Tuning a nanobody against a bacterial HD domain-containing protein

The nanobody covers a patch of short helices and connecting loops on its target, a bacterial HD domain-containing protein. The surface includes acidic, polar and hydrophobic side chains.

Target sequence: MATLEQAIAFAAKQHAGQVDKANAPYILHPLRVMLNVPNIEHKIIAVLHDVLEDTETSIEDLQALGFQPHIIEAIVALTKQKVSHEYKPLNGPYKTLWRVL

Starting nanobody: EVQLVESGGGLVQPGGSLRLSCAASGYTVSDVRNGWYRQAPGKGREFVAAISSSGRIKYADSVKGRFTISRDNSKNTVYLQMNSLRAEDTAVYYCAARASPFTRTYYWGQGTQVTVSS

This is the structural model for those sequences.
């Protein structure tokens, strides 16, 4: 079972060299979101929330690292919501996470 | 039908510059991750640069500071500006577009040759 440390390390590796609009290292964004959420599972989802959209990471990569299916499903759901042109707020257990993203 | 057409390759002396273009059709370049890859003779294809749908950019360490990826949404085109070219940059350069954020499936162009030689 993958750990928070493994999620942080993977996110840092995948986002390495990317910058935000202010030309700061992009990894600072998922780390900031991670620190603003309350529990370990939400922190894992937060730190990984952009890897599918912004890096070469696939669902198979996340599975191979040992992340549980419900964590991967949450990341997929967040990615689908971000790529949709229609606004749809998240409901259920990840509602608070969307607000800090 | 998705098509990617690279242009702008050629022969250049060390220290020179080239700008590669990737004209895309069948999709909108700002909706997906687009990238440049290269393949030198006898070697595997290697990552050069990418720009995500949200505008996040990544470079291979070997090209940082010399190459710049960009896109022009009005022309549906992705660019690679290559400055300070070196002999080791000699390769066929491929434009690639990621088919979805959930898989490693890519659409590929046919490639354009870049040769850096004195």
């Amino acid at each position: 079972m993958a750990t928070l440390e493994q999620a942080i390390a993977f996110a840092a590796k995948q986002h390495a060299g990317q910058v935000d609009k202010a030309n700061a290292p992009y990894i600072l964004h998922p780390l900031r979101v991670m620190l603003n959420v309350p529990n370990i599972e939400h922190k894992i989802i937060a730190v990984l929330h952009d890897v599918l959209e912004d890096t070469e990471t696939s669902i198979e990569d996340l599975q191979a690292l040992g992340f549980q299916p419900h964590i991967i499903e949450a990341i997929v759901a967040l990615t689908k919501q971000k790529v949709s042109h229609e606004y749809k707020p998240l409901n259920g257990p990840y509602k608070t996470l969307w607000r800090v993203l | 039908e998705v098509q990617l057409v690279e242009s702008g390759g050629g022969l250049v002396q060390p220290g020179g510059s080239l700008r590669l273009s990737c004209a895309a059709s069948g999709y909108t370049v700002s909706d997906v991750r687009n990238g440049w890859y290269r393949q030198a003779p006898g070697k595997g294809r290697e990552f050069v640069a990418a720009i995500s749908s949200s505008g996040r950019i990544k470079y291979a360490d070997s090209v940082k500071g010399r190459f710049t990826i960009s896109r022009d949404n009005s022309k549906n085109t992705v660019y690679l500006q290559m400055n300070s070219l070196r002999a080791e940059d000699t390769a066929v350069y491929y434009c690639a577009a990621r088919a979805s954020p959930f898989t490693r499936t890519y659409y590929w162009g046919q490639g354009t040759q870049v040769t850096v030689s004195s």

Every structure and every effect on binding here comes from computer prediction, with nothing measured. Residues are numbered sequentially along each chain, without an antibody numbering scheme. All mutations are in the nanobody, and each variant is built on and compared with the running best, initially the starting design.

1. What happens on changing arginine 104 to tyrosine in CDR3, the third binding loop? Result: binding is predicted to weaken sharply. Arg104 forms a salt bridge with target Asp61, which neutral tyrosine cannot reproduce. The variant has no reliable pose, so its contacts are unknown.

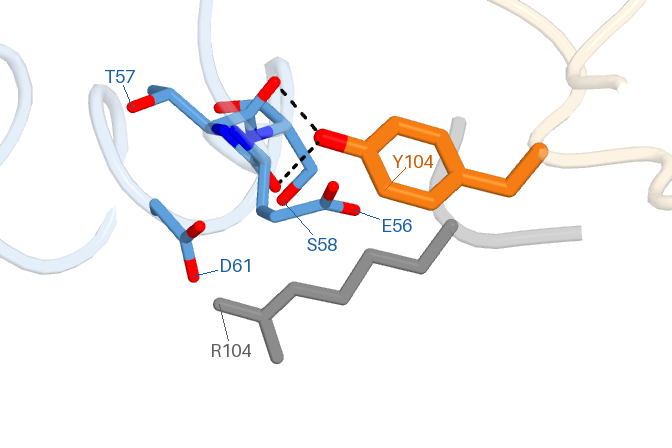
Arginine 104 to tyrosine near target Ser58 and Asp61, with the old side chain gray, the new one orange and target residues blue. Throughout, dashed lines are the polar contacts of just the one model drawn; the text follows the consensus of the predictions, so the two can differ.

2. How does arginine 33 to leucine fare in CDR1? Result: predicted binding is essentially unchanged, and the running best stands. Arg33 packs against target Thr55 and Glu56 and forms a salt bridge with the latter. Leucine keeps only the Thr55 contact, suggesting that this bridge is dispensable.

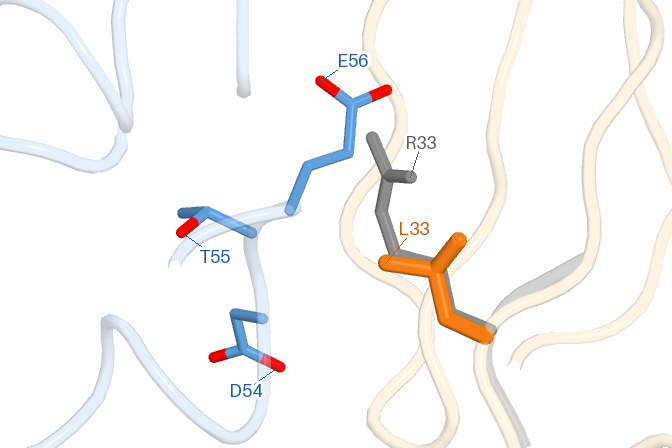
Arginine 33 to leucine beside target Thr55 and Glu56.

3. What about arginine 104 to glutamate? Result: the mutation is predicted to destabilize the complex, and no dependable pose emerges. A negative charge near target Asp61 is plausibly repelled, although charge alone cannot explain why tyrosine fares worse still.

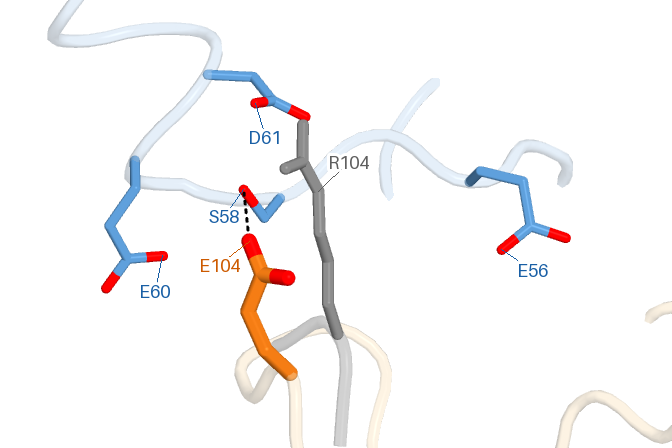
Arginine 104 to glutamate near target Glu60 and Asp61.

4. What does serine 52 to lysine do in CDR2? Result: it is predicted to weaken binding severely. Ser52 sits against target Asp54 and hydrogen-bonds to it. Lysine offers a complementary charge but may be too long, and the variant's placement is uncertain.

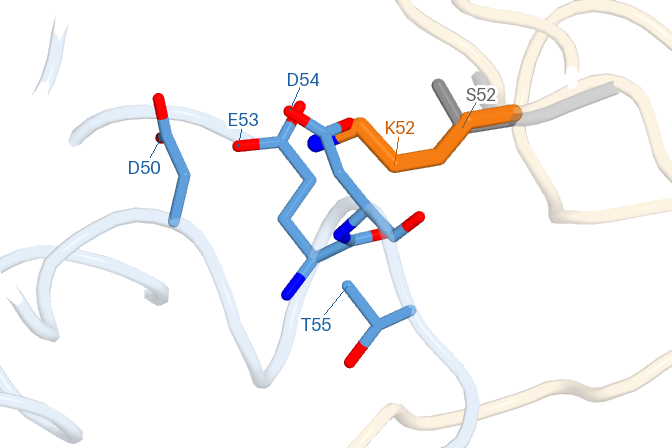
Serine 52 to lysine, laid onto the earlier pose, near target Glu53 and Asp54.

5. What comes of pairing arginine 33 to tyrosine with tyrosine 106 to arginine? Result: the pair is predicted to strengthen binding and becomes the running best. Tyr33 packs along target Asp54, Thr55 and Glu56, hydrogen-bonding to Glu56. In CDR3, Arg106 takes over the salt bridge to that glutamate, which Tyr106 only grazed. Arg104 also gains packing against target Glu60. Neither mutation can be credited separately.

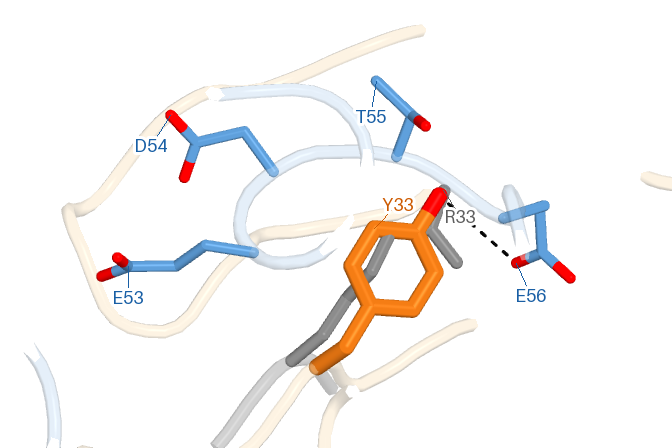
Arginine 33 to tyrosine alongside target Asp54, Thr55 and Glu56.

6. And serine 53 to asparagine with proline 101 to threonine? Result: together they are predicted to weaken binding. In CDR2, Asn53 trades serine's hydrogen bond to target Glu53 for packing. In CDR3, Thr101 touches target Leu52 and Thr79 as proline does. Nanobody Phe102 gains a backbone hydrogen bond while Arg98 loses one, leaving the cause unclear.

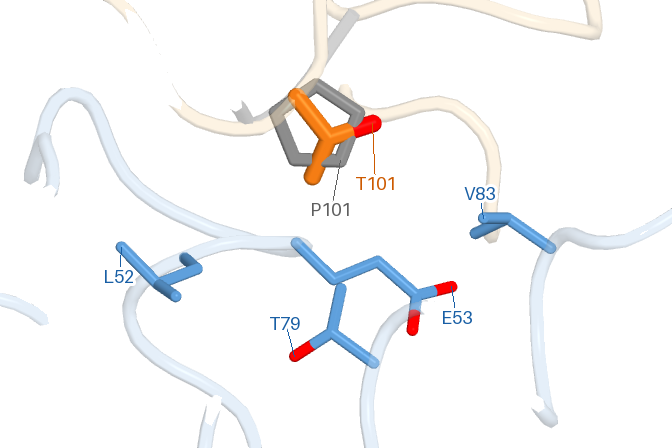
Proline 101 to threonine near target Leu52 and Thr79.

7. How do serine 54 to arginine and arginine 56 to leucine play out in CDR2? Result: this variant is predicted to stabilize the complex and takes over as the running best. Ser54 hydrogen-bonds to target Asp54, whereas Arg54 forms salt bridges with target Asp50, Glu53 and Asp54 and hydrogen-bonds to Tyr26. Leu56 preserves the old arginine's packing against target Gln18, Tyr26 and Asp54. Reaching the acidic cluster seems the likely benefit, though the mutations arrive together.

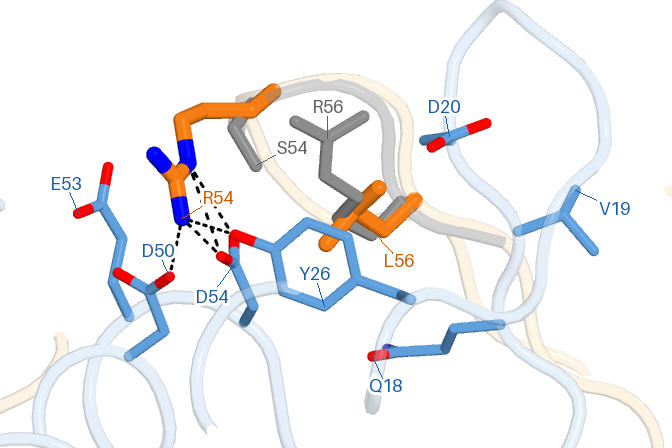
Serine 54 to arginine and arginine 56 to leucine near target Gln18, Tyr26, Asp50, Glu53 and Asp54.

8. What follows from leucine 56 to tryptophan? Result: a steep loss of binding is predicted, with no trustworthy pose. The large ring may not fit where leucine rests against target Gln18, Tyr26 and Asp54.

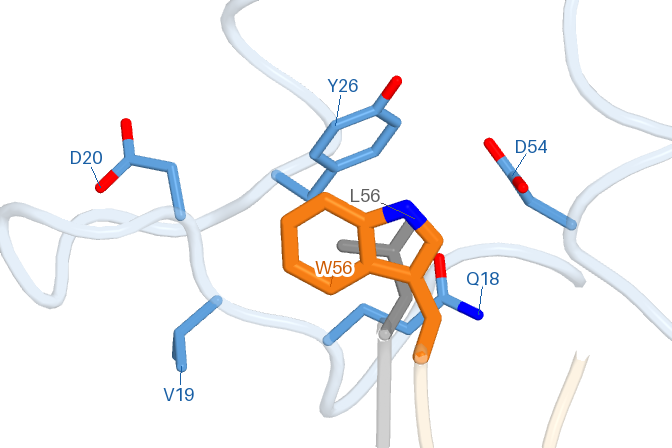
Leucine 56 to tryptophan near target Gln18, Tyr26 and Asp54.

9. What about serine 53 to lysine plus arginine 98 to tyrosine? Result: the combination is predicted to destabilize the complex greatly. Either residue at 53 only brushes target Glu53. In CDR3, Arg98 hydrogen-bonds to the target backbone at Leu52, Thr55 and Thr57, while Tyr98 engages Glu56 instead. The pose shifts, and nanobody Tyr33 and Lys58 lose hydrogen bonds. Arginine's several donor groups may help hold the loop in place.

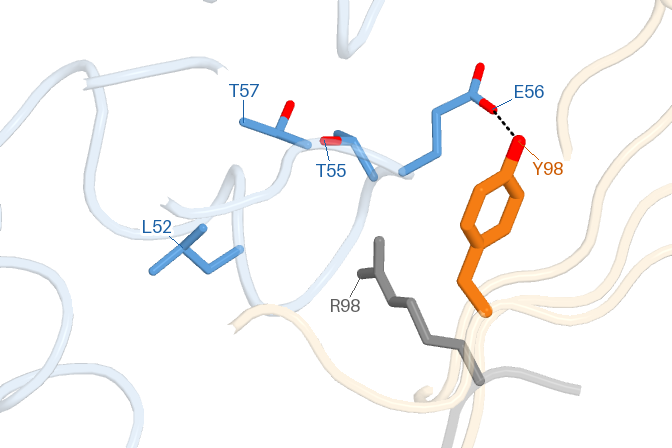
Arginine 98 to tyrosine near target Leu52, Thr55, Glu56 and Thr57.

10. How does serine 52 to asparagine compare? Result: binding is predicted to weaken substantially. Asparagine keeps both the hydrogen bond and the packing with target Asp54, but nanobody Leu56 loses touch with target Gln18. That small change hardly explains the drop, though crowding is possible.

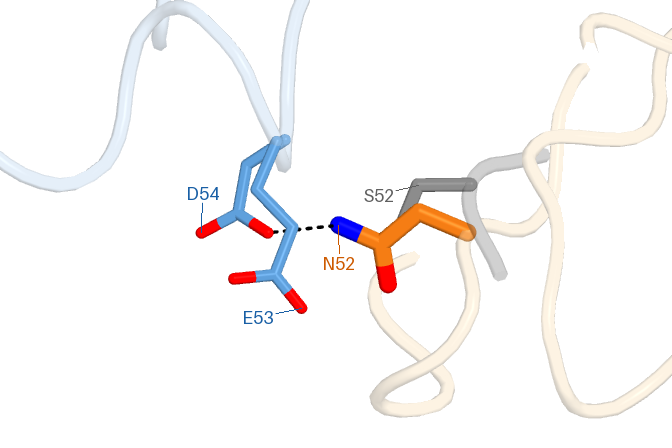
Serine 52 to asparagine beside target Glu53 and Asp54.

11. What is the effect of arginine 54 to glutamine with arginine 106 to glutamate? Result: the pair is predicted to weaken binding. Gln54 hydrogen-bonds to target Tyr26 and Asp54 but cannot form salt bridges, and Glu106 loses hold of target Glu56. Nanobody Tyr33 and Lys58 also shed hydrogen bonds. Removing positive charge from this acidic surface probably hurts, but the blame cannot be divided.

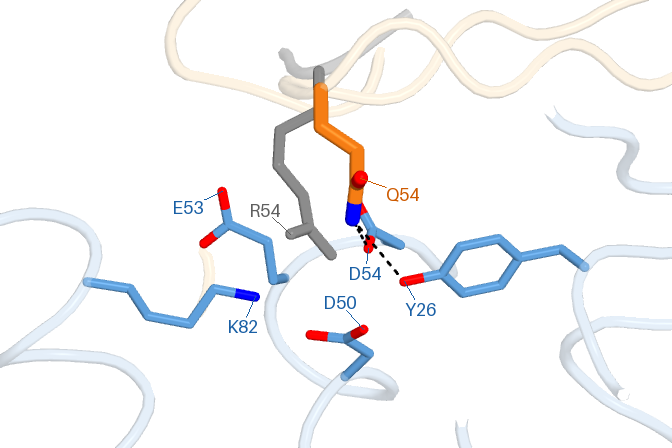
Arginine 54 to glutamine near target Tyr26, Asp50, Glu53 and Asp54.

12. How do leucine 56 to isoleucine and proline 101 to valine fare? Result: they are predicted to destabilize the complex markedly. Ile56 keeps leucine's packing partners. Val101 gives up target Leu52 and Thr79 for a backbone hydrogen bond with Ile59, and nanobody Tyr33 and Lys58 each lose a hydrogen bond. The larger contact change is at 101, though either mutation could contribute.

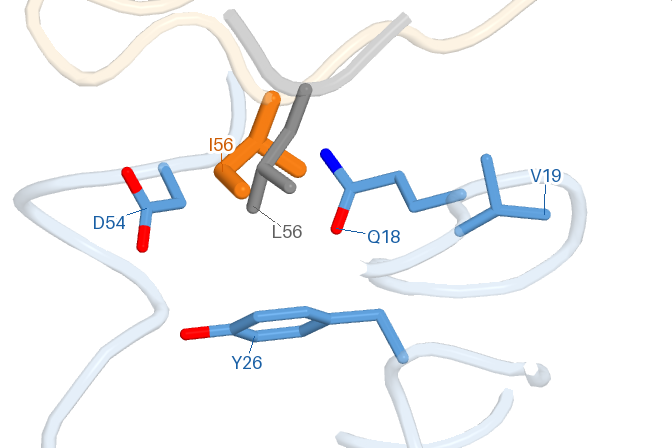
Leucine 56 to isoleucine near target Gln18, Tyr26 and Asp54.

13. What does threonine 105 to asparagine do in CDR3? Result: it is predicted to strengthen binding and joins the running best. Neither side chain touches the target consistently, so the contacts offer no explanation.

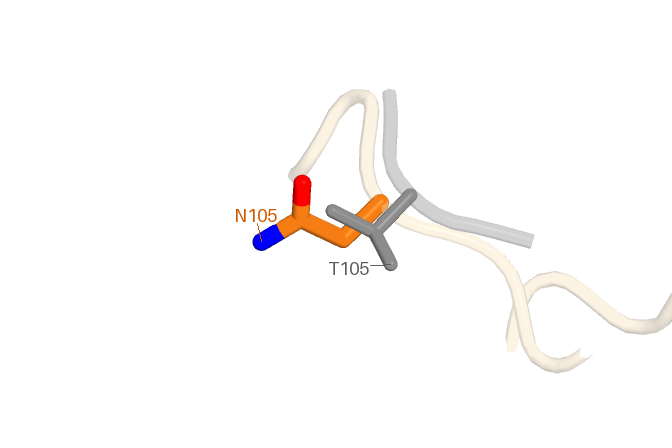
Threonine 105 to asparagine, with no target residue close enough to draw.

14. What about proline 101 to isoleucine? Result: the complex is predicted to be far less stable. Ile101 leaves target Leu52 and Thr79 for Ile59 and Val83. Nanobody Tyr33, Tyr37 and Phe47 each lose a contact with target Glu56. Since the threonine and valine variants also suffer, proline's rigid ring may set a useful loop shape.

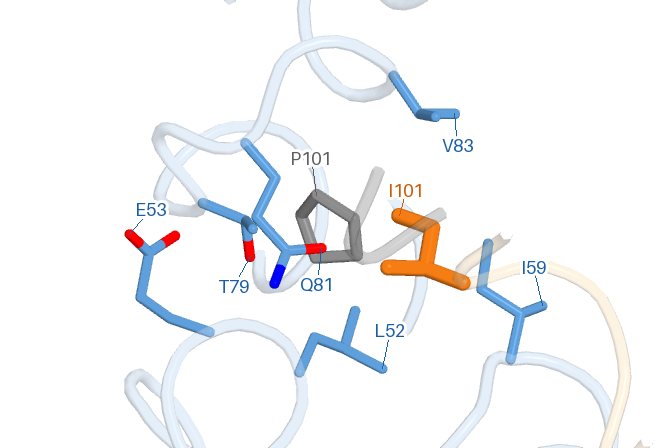
Proline 101 to isoleucine among target Leu52, Ile59, Thr79 and Val83.

15. What comes of lysine 58 to tyrosine with arginine 104 to lysine? Result: binding is predicted to weaken drastically, and the pose cannot be placed reliably. In the running best, CDR2's Lys58 hydrogen-bonds to the target backbone at Lys13, Gln14 and Ala16, while Arg104 engages target Ser58 and Asp61. Lysine preserves the charge at 104, but tyrosine cannot mimic the ammonium group at 58. Either change could be responsible.

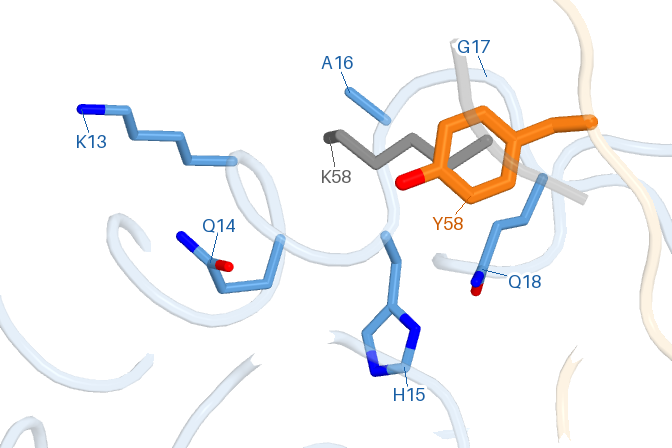
Lysine 58 to tyrosine near target Lys13, Gln14 and Ala16.

16. And serine 52 to valine? Result: the mutation is predicted to destabilize the complex severely. Valine packs against target Asp54 but cannot hydrogen-bond with its side chain, and nanobody Tyr33 and Tyr37 lose contacts. Taken with lysine and asparagine, this suggests the position needs both small size and a hydrogen-bond donor.

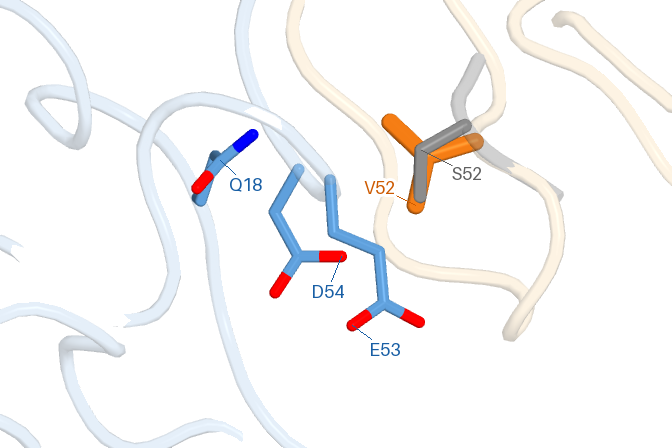
Serine 52 to valine beside target Glu53 and Asp54.

17. What happens with isoleucine 57 to tryptophan in CDR2? Result: much weaker binding is predicted. Ile57 just skims target Gly17 and Gln18, while tryptophan packs against Val19. Nanobody Ser53 and Arg54 gain contacts, but Tyr33 loses its hydrogen bonds to target Glu56 and Tyr37 its packing there. The added bulk may nudge the nanobody away from that glutamate.

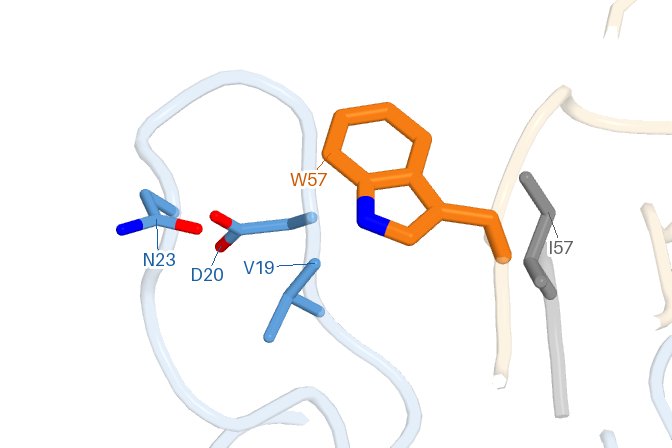
Isoleucine 57 to tryptophan near target Val19, Asp20 and Asn23.

18. How does alanine 99 to leucine fare in CDR3? Result: it is predicted to stabilize the complex and is carried forward. Neither residue has a lasting target contact, and nanobody Arg104 loses its bonds to target Ser58 and Asp61. The contacts do not explain the gain, but they suggest the Asp61 salt bridge is not essential here.

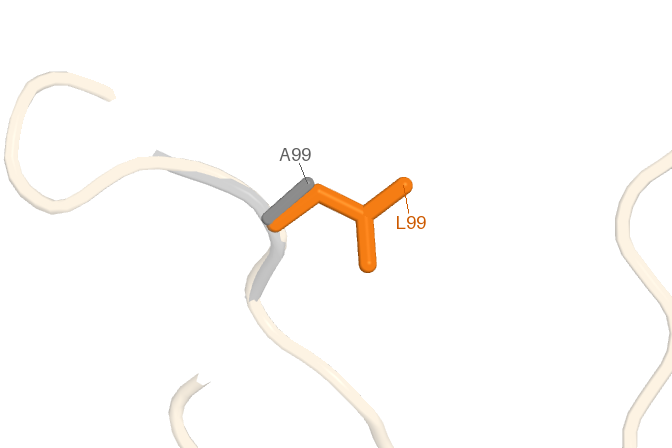
Alanine 99 to leucine, with no target residue near enough to draw.

That variant is the best overall, with a confidently modelled interface and far stronger predicted binding than the start. It carries six new residues: Tyr33, Arg54, Leu56, Leu99, Asn105 and Arg106.

Final nanobody: EVQLVESGGGLVQPGGSLRLSCAASGYTVSDVYNGWYRQAPGKGREFVAAISSRGLIKYADSVKGRFTISRDNSKNTVYLQMNSLRAEDTAVYYCAARLSPFTRNRYWGQGTQVTVSS

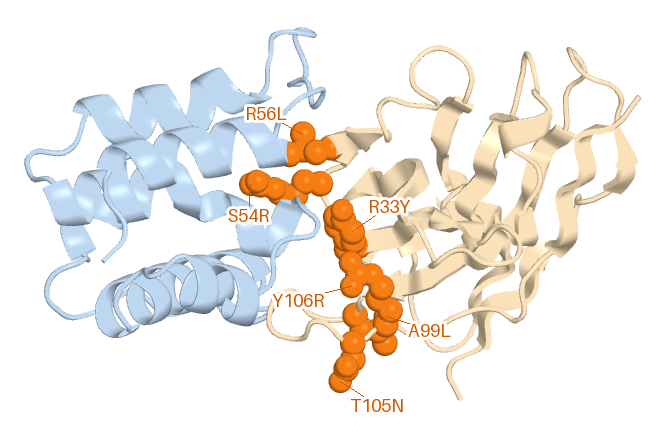
The final complex, with the target pale blue, the nanobody pale orange and the changed side chains as orange spheres.

The predictions favor a binder that meets the target's acidic stretch with well-placed positive charges and hydrogen-bond donors. Nanobody Arg54 reaches target Asp50, Glu53 and Asp54, and small Ser52 also bonds to Asp54. Nanobody Tyr33, Tyr37, Phe47 and Arg106 surround target Glu56, while Lys58 and Arg98 grip the target backbone.

For packing, they favor Leu56 against target Gln18 and Tyr26, and rigid Pro101 against target Leu52 and Thr79. Nanobody Phe102, never varied, covers target Ile59, Val76, Thr79 and Lys80. Arginine remains the preferred residue at 104, and Leu99 and Asn105 help without steady target contacts.

The predictions argue against larger side chains at nanobody position 52, tryptophan at 56 or 57, replacing Pro101, and acidic residues facing the target's own. They also caution against gaining a new contact at the cost of those around target Glu56.